The target is an ArsR/SmtB family transcription factor from Ensifer: MIENEIFRALADPTRRAIFEKLADGSMNASALREGMDISQPAMSQHISVLRSAGLVKEQRQGRFVNYEVDPDGLAQVALWLAKYRAYWPARIEALKILLKDMDQ

The starting design is a 91-residue minibinder: SKFLEEILKELKEALEELKDYKKIAKGLLEILREQVEKEKDSKNKPRKQALIEIVEEDIEVLEEMMELLKALAKILEKLLKKEEEKEEKKQ

In silico complex, binder last:
């Protein structure tokens, strides 16, 4: 099993939508909530998960907090992708072999 | 940047690979279902039914992965577009 914070972080459609908004530009939590039917505590938790995965970083300017996509997180996407591309060919071959052995 | 372009290319290649693996897995599933239907008095029937469940789960994982990669590709395309707009302003 590929253990991956990025996969878990982006498995949620709401977090994907938040990340997509941030790809358009940095913004604060209130701006992110516009057009989304979620509470401020729920938005805070979603942002926390994205930050924990390294996909989003905080930019503090005095009393204002903005969020933006973290380029270092995208490097981790590339590493994760390389692992997953190796997995599926081997998996499919194992299934074919197992079926062949059952049926002769 | 060149880095983002390379990741986007890899994502698109991975998406095509997953589509192929899903097609193969669905073909295996179809073969298994036909074999189970014809398997009347063999101890192989429960084994083939278990494999059907495994392949069904693999197909679900493949589909979830494809949705994730599509979302990531959209995000990378947006980031690349913003980089191109910044470079045009400098020119």
């Amino acid at each position: 099993m590929i253990e991956n914070e990025i996969f878990r972080a982006l498995a949620d459609p709401t977090r994907r939508a938040i990340f997509e908004k941030l790809a358009d530009g940095s913004m604060n939590a209130s701006a992110l909530r516009e057009g989304m039917d979620i509470s401020q505590p729920a938005m805070s938790q979603h942002i926390s998960v994205l930050r924990s995965a390294g996909l989003v970083k905080e930019q503090r300017q005095g009393r204002f907090v903005n969020y933006e996509v973290d380029p270092d997180g995208l490097a981790q996407v590339a590493l994760w992708l390389a692992k997953y591309r190796a997995y599926w060919p081997a998996r499919i071959e194992a299934l074919k072999i197992l079926l062949k052995d059952m049926d002769q | 940047s060149k880095f983002l372009e390379e990741i986007l290319k890899e994502l698109k290649e991975a998406l095509e690979e997953l589509k192929d693996y899903k097609k193969i897995a669905k073909g295996l599933l179809e073969i298994l279902r036909e074999q189970v239907e014809k398997e009347k008095d063999s101890k192989n029937k429960p084994r083939k039914q278990a494999l059907i469940e495994i392949v069904e789960e693999d197909i679900e994982v493949l589909e979830e992965m494809m949705e994730l990669l599509k979302a990531l590709a959209k995000i990378l395309e947006k980031l690349l577009k913003k980089e191109e707009e910044k470079e045009e302003k400098k020119q």

The site is a long, largely hydrophobic stretch of the target, and the binder lays two helices along it. Helix 1 runs from the target's L74 past L81, R85 and W88 to L99. Helix 2 comes back from the target's M102, crosses W88, W80, F7 and L10, and finishes near E20 and D24. All structures and binding outcomes here come from computation, not from measurement. Each variant is built on the best design so far, the incumbent, and compared with it.

We begin with L62→A and L68→F in helix 2. The binder's L62 rests on the target's W88, while L68 sits among the target's F7, L10 and W80. Predicted binding is weaker, and the starting design stays. F68 keeps the leucine's partners, but A62 hardly reaches W88, and the hydrogen bond from the binder's Q35 to the target's D103 disappears. Uncovering part of the tryptophan is a plausible cost, though a crowded phenylalanine could also contribute.

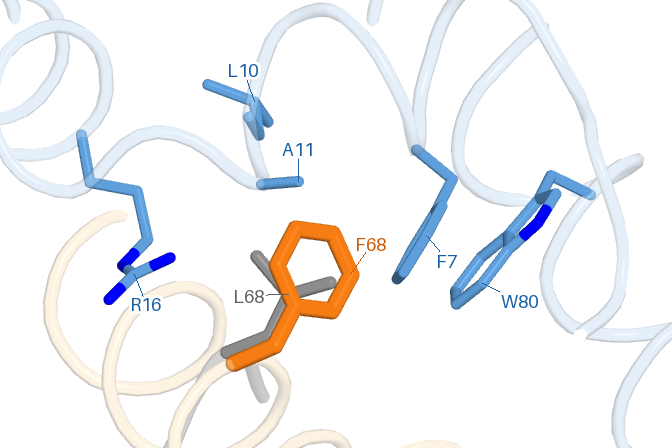
L68→F beside the target's F7, L10 and W80, with the old side chain in gray, the new one in orange and target residues in blue. Each close-up shows one of several predicted models, with close polar atoms joined by dashes; the text counts only contacts that most of the models share.

K82→R changes a residue near the end of helix 2 that lies against the target's D24 and hydrogen bonds to its backbone. The variant ranks about level and is not kept. Arginine still touches D24 and moves the hydrogen bond to the backbone of A23, so either long, basic side chain seems to serve.

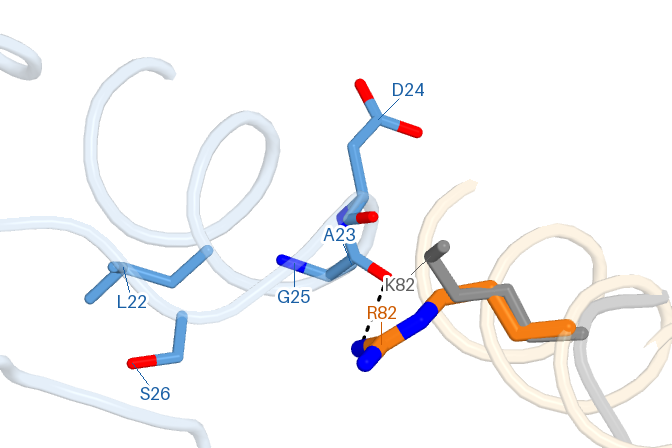
K82→R with the target's A23, D24 and G25.

At the start of helix 1, F3→K replaces a ring that contacts the target's L74 and A75. Predicted binding is essentially unchanged, and F3 stays. The lysine only grazes A75. Giving up a hydrophobic contact so cheaply suggests that this end of the helix carries little load.

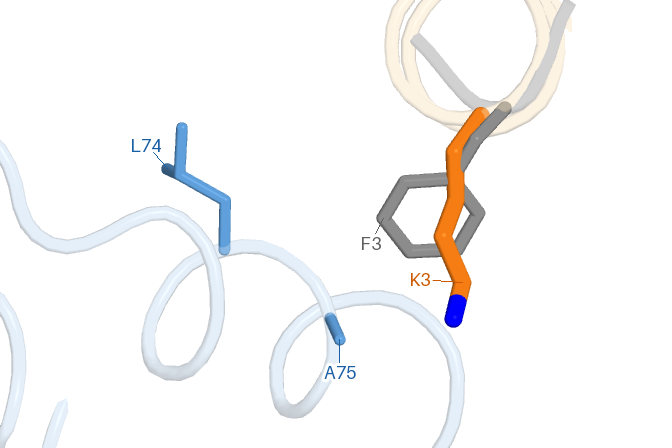
F3→K next to the target's L74 and A75.

D58→W falls in the middle of helix 2, where the aspartate lies against the target's W88 and forms a salt bridge with R91. The mutation is predicted to destabilize the complex severely and is dropped. Tryptophan touches more of the target, namely W88, R91, I92 and L95, but the salt bridge is gone, and farther along the helix the binder's L68 and L69 lose the target's W80. I read this as a lost charge pair compounded by a ring that shifts the helix.

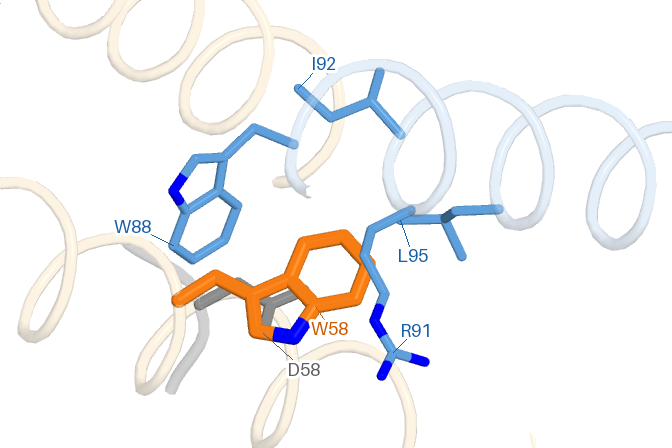
D58→W among the target's W88, R91, I92 and L95.

L51→F enlarges a helix 2 residue that meets the target's L98, L99 and M102. It makes no appreciable difference to the ranking, so the incumbent holds. The ring keeps L98 and M102 but not L99. The binder's I24 and L28 gain hydrophobic contacts while its K48 loses a salt bridge to the target's D103, and these changes may roughly cancel.

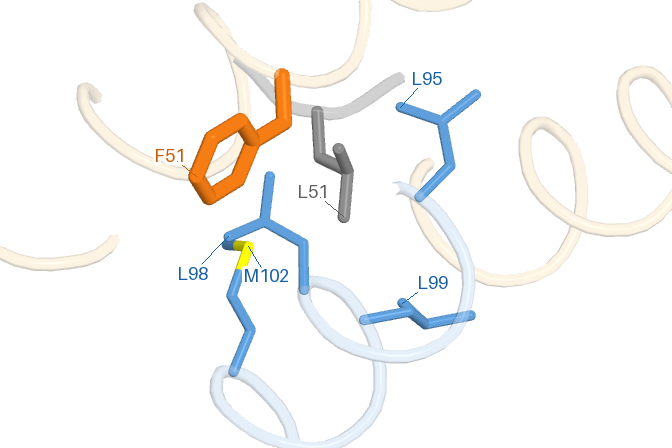
L51→F with the target's L95, L98, L99 and M102.

The next variant pairs I7→P with L68→S. In helix 1, I7 touches the target's L74 and A78, and L68 is the leucine against the target's F7, L10 and W80. The pair ranks lower and is discarded. Proline contacts only A75. Serine hydrogen bonds to the backbone of F7 but leaves L10 and W80. Both mutations remove hydrophobic surface, and proline can disturb a helix, so either could be responsible.

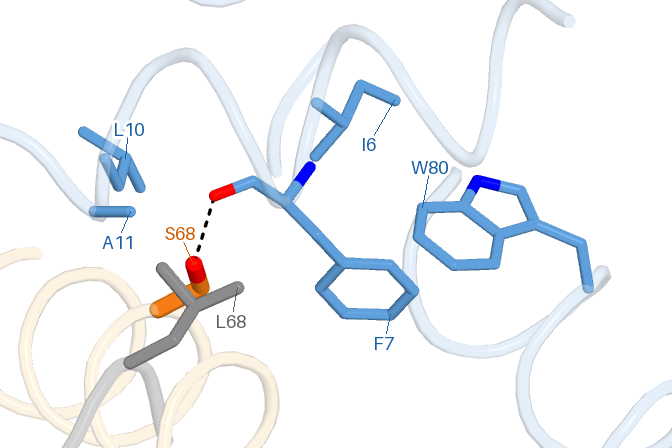
L68→S near the target's F7, L10 and W80.

Now F3→Y, L51→F, E64→T and I75→V come together. The binder's F3 touches the target's L74 and A75, and L51 touches L98, L99 and M102. In helix 2, E64 has no consistent partner, and I75 lies on the target's F19 and E20. Predicted binding is stronger, and this becomes the incumbent with all four mutations. Y3 retains only A75, while F51 adds L95 to the leucine's contacts. T64 settles against the target's F7 and A11, and V75 adds A23 and V69. Threonine's short, partly nonpolar side chain should suit that patch better than a charged glutamate. Since L51→F was neutral alone, the gain probably involves the other mutations, but none is isolated.

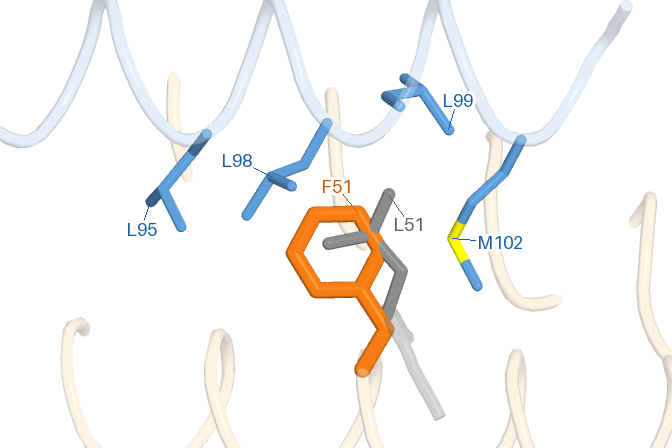
L51→F, as part of the combined variant, against the target's L95, L98, L99 and M102.

L18→F and L76→F put a ring on each helix. The binder's L18 rests on the target's W88, and L76 by now only brushes the target's L74. Together they are predicted to stabilize the complex, and both are carried forward. F18 contacts Y84 as well as W88, and F76 reaches L74 and V77. Each ring appears to cover hydrophobic surface that leucine left open, though I cannot divide the credit.

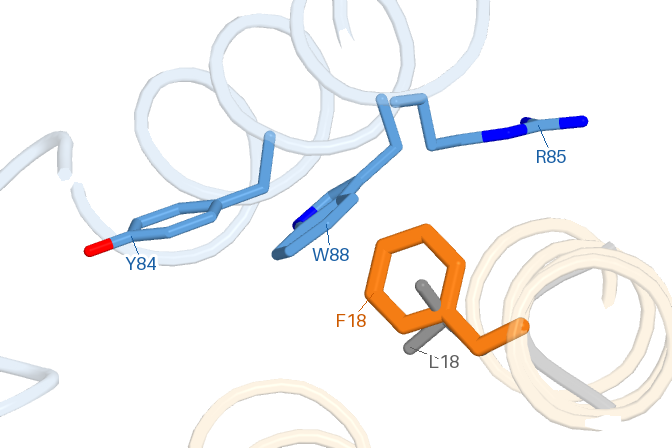
L18→F beside the target's Y84, R85 and W88.

L72→F alters a helix 2 residue surrounded by the target's L10, F19, V77 and W80. This variant ranks higher and takes over as the incumbent. Phenylalanine keeps all those partners and adds the target's I6, which the binder's L68 now touches too. With just one mutation, the gain belongs to this position. The likely reason is that the ring fills a hydrophobic, partly aromatic pocket more completely.

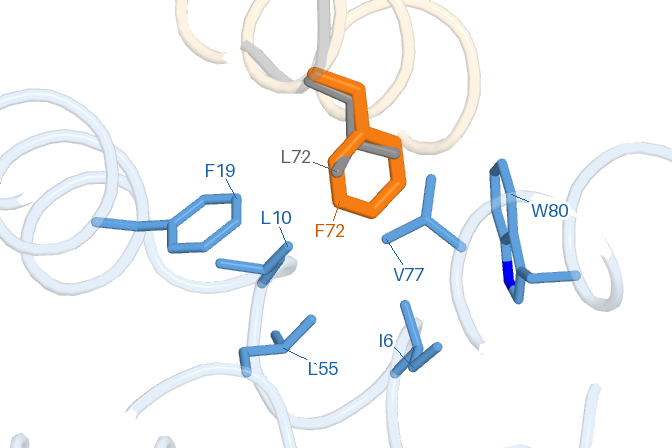
F72, from L72→F, amid the target's I6, L10, F19, V77 and W80.

Y3→D, N44→Q, M65→V and F72→L are then tried as a set. The binder's Y3 skims the target's L74, A75 and A78, and N44 skims Q104. M65 lies among the target's F7, W80, Y84 and W88, and F72 occupies the pocket just described. The result is weaker predicted binding, and the incumbent stands. D3 has no lasting contact and Q44 scarcely meets M102, while V65 loses W88 and L72 loses I6. Undoing the favorable phenylalanine probably explains at least part of the drop, and the shorter side chain at 65 may add to it.

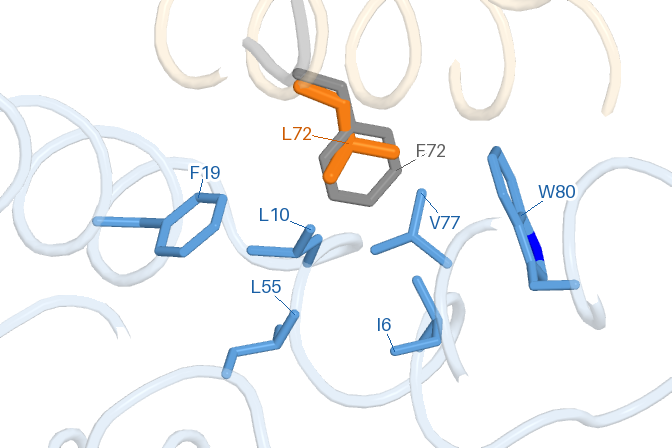
F72→L with the target's I6, L10, F19, V77 and W80.

F18→D puts a charge where the incumbent's ring contacts the target's Y84, R85 and W88. It is predicted to destabilize the complex, so F18 remains. Aspartate stays against Y84 and hydrogen bonds to it, but gives up R85 and W88, and the binder's M65 also loses W88. A hydrogen bond seems poor compensation for a ring among these aromatic residues.

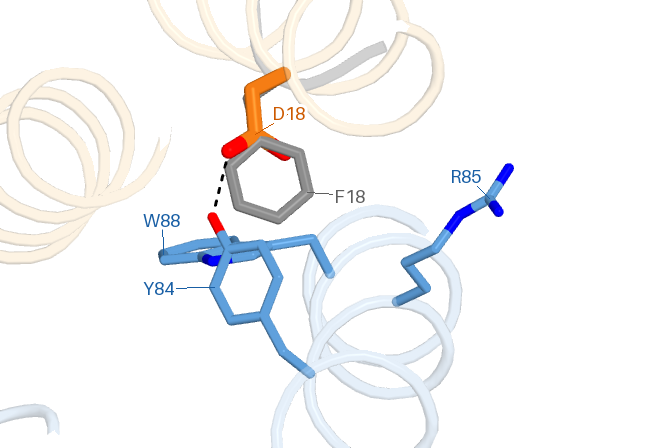
F18→D by the target's Y84, R85 and W88.

In E10→D with L69→W, the binder's E10, in helix 1, only glances off the target's L81 and R85, while L69, in helix 2, lies on W80. Predicted binding is much weaker, and neither is kept. Locally both look productive, since D10 forms a salt bridge with R85 and W69 touches W80 and L81. However, the binder's F18 loses Y84, M65 loses W80 and L68 loses I6. The tryptophan may be wedging its neighbors away, although it is not tested alone.

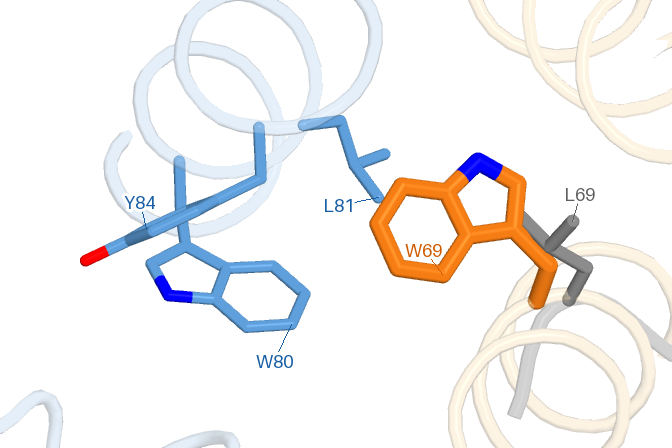
L69→W against the target's W80, L81 and Y84.

Another variant combines E10→R, Y21→H, E57→D and L62→V. The binder's E10 is marginal at the target's L81 and R85, and E57 has no regular partner. Y21, in helix 1, covers the target's W88, P89 and I92, and L62 also meets W88. The combination ranks far lower and is set aside. R10 stays marginal, D57 stays unengaged, H21 trades P89 for R91, and V62 still touches W88. These modest changes do not readily explain so large a fall. Smaller side chains around W88, which M65 also loses, and a positive charge near R85 are candidates.

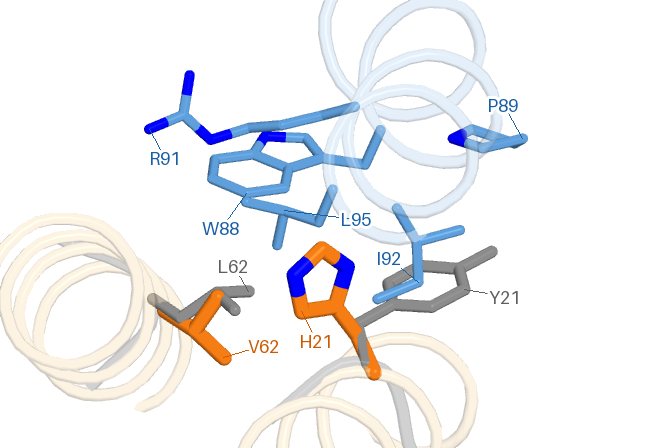
Y21→H and L62→V around the target's W88, P89, R91 and I92.

L28→A, D58→H, L62→M and E67→P follow. In helix 1, L28 contacts the target's L95, K96 and L99. In helix 2, D58 pairs with R91, both D58 and L62 touch W88, and E67 lies against R16. The set is predicted to destabilize the complex greatly, leaving the incumbent in place. A28 loses K96 and H58 loses the salt bridge, while M62 and P67 keep their partners. The missing charge pair echoes D58→W, but a proline within the helix and the shortened side chain at 28 are also suspects.

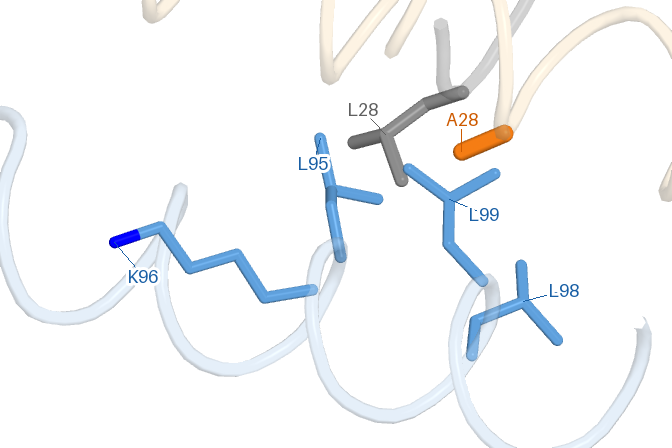
L28→A facing the target's L95, K96 and L99.

K78→R concerns a helix 2 lysine that hydrogen bonds to the backbone of the target's E20, touches A23 and D24, and forms a salt bridge with D24. The ranking hardly moves, and lysine is retained. Arginine reproduces every one of those interactions, so reach and positive charge are probably what this acidic edge recognizes.

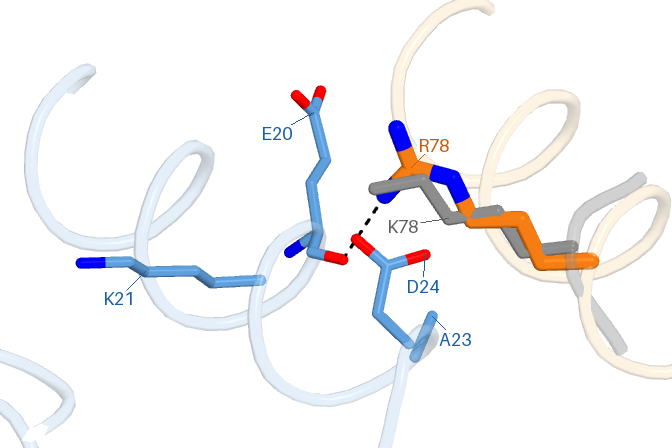
K78→R with the target's E20, A23 and D24.

A14→L and T64→E change two small residues. The binder's A14, in helix 1, sits against the target's R85, and T64 against the target's F7 and A11. Predicted binding falls to a much weaker level, and both are rejected. L14 still touches R85, but the binder's F18 no longer does, and its I7 loses the target's A78. E64 makes only faint contact with F7. Leucine may be too large for a close approach, and glutamate gives up the threonine's patch, but the two effects cannot be separated.

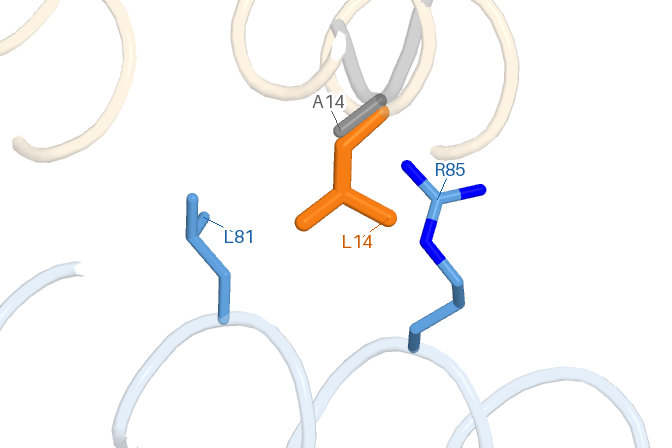
A14→L near the target's L81 and R85.

E17→L, Q35→R, L62→W and K78→Y span both helices. The binder's E17 and K78 form salt bridges with the target's R85 and D24, respectively, while Q35 touches D103 and L62 touches W88. This variant ranks far lower and is not adopted. The prediction cannot place the binder reliably, so there are no new contacts to interpret. Removing two charge pairs while adding bulk beside W88 could account for it, but that is conjecture.

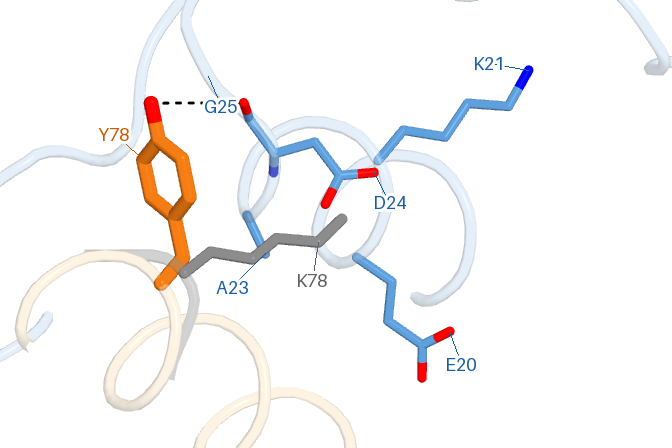
K78→Y with the target's E20, A23 and D24, in a variant whose placement is uncertain.

The best design overall is the incumbent established by L72→F: SKYLEEILKELKEALEEFKDYKKIAKGLLEILREQVEKEKDSKNKPRKQAFIEIVEEDIEVLETMMELLKAFAKVFEKLLKKEEEKEEKKQ

It carries F3→Y, L18→F, L51→F, E64→T, L72→F, I75→V and L76→F. Its predicted binding is much stronger than that of the starting design, and its interface is modelled with confidence.

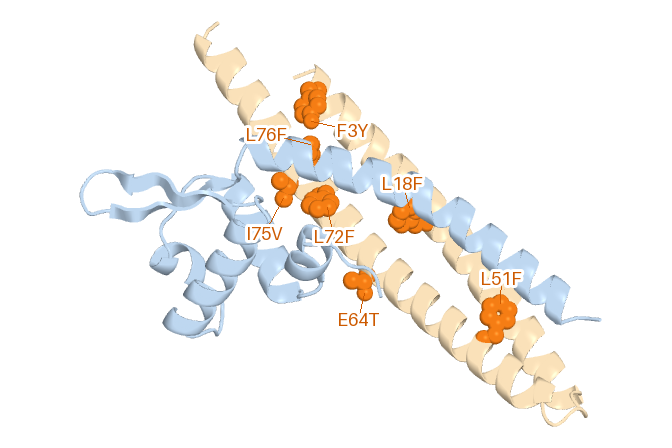
The whole final complex, with the target in pale blue, the binder in pale orange and the side chains that differ from the start as orange spheres.

For this target, the predictions favor a continuous hydrophobic face with well-placed rings. The clearest case is phenylalanine at binder position 72, in the pocket formed by the target's I6, L10, F19, V77 and W80. Phenylalanine also beats aspartate at 18, against the target's Y84 and W88, and it appears at 76 in an improved pair. On evidence from combined mutations only, I would keep the binder's Y21, L62 and M65 around the target's W88, its L68 and L69 at W80, and its L28 at L95 and L99. The same evidence favors small residues at binder positions 14 and 64.

Among the charges, the predictions favor keeping the binder's D58 opposite the target's R91 and, less directly, its E13 and E17 opposite R85. Lysine or arginine serves at binder positions 78 and 82 near the target's D24, position 51 accepts leucine or phenylalanine, and position 3 is permissive. Avoid tryptophan at 58, and be wary of it at 62 and 69, of proline within the helices, and of small or polar replacements in the hydrophobic face. Added bulk is favored where it fills open space while its neighbors keep their hold on the target.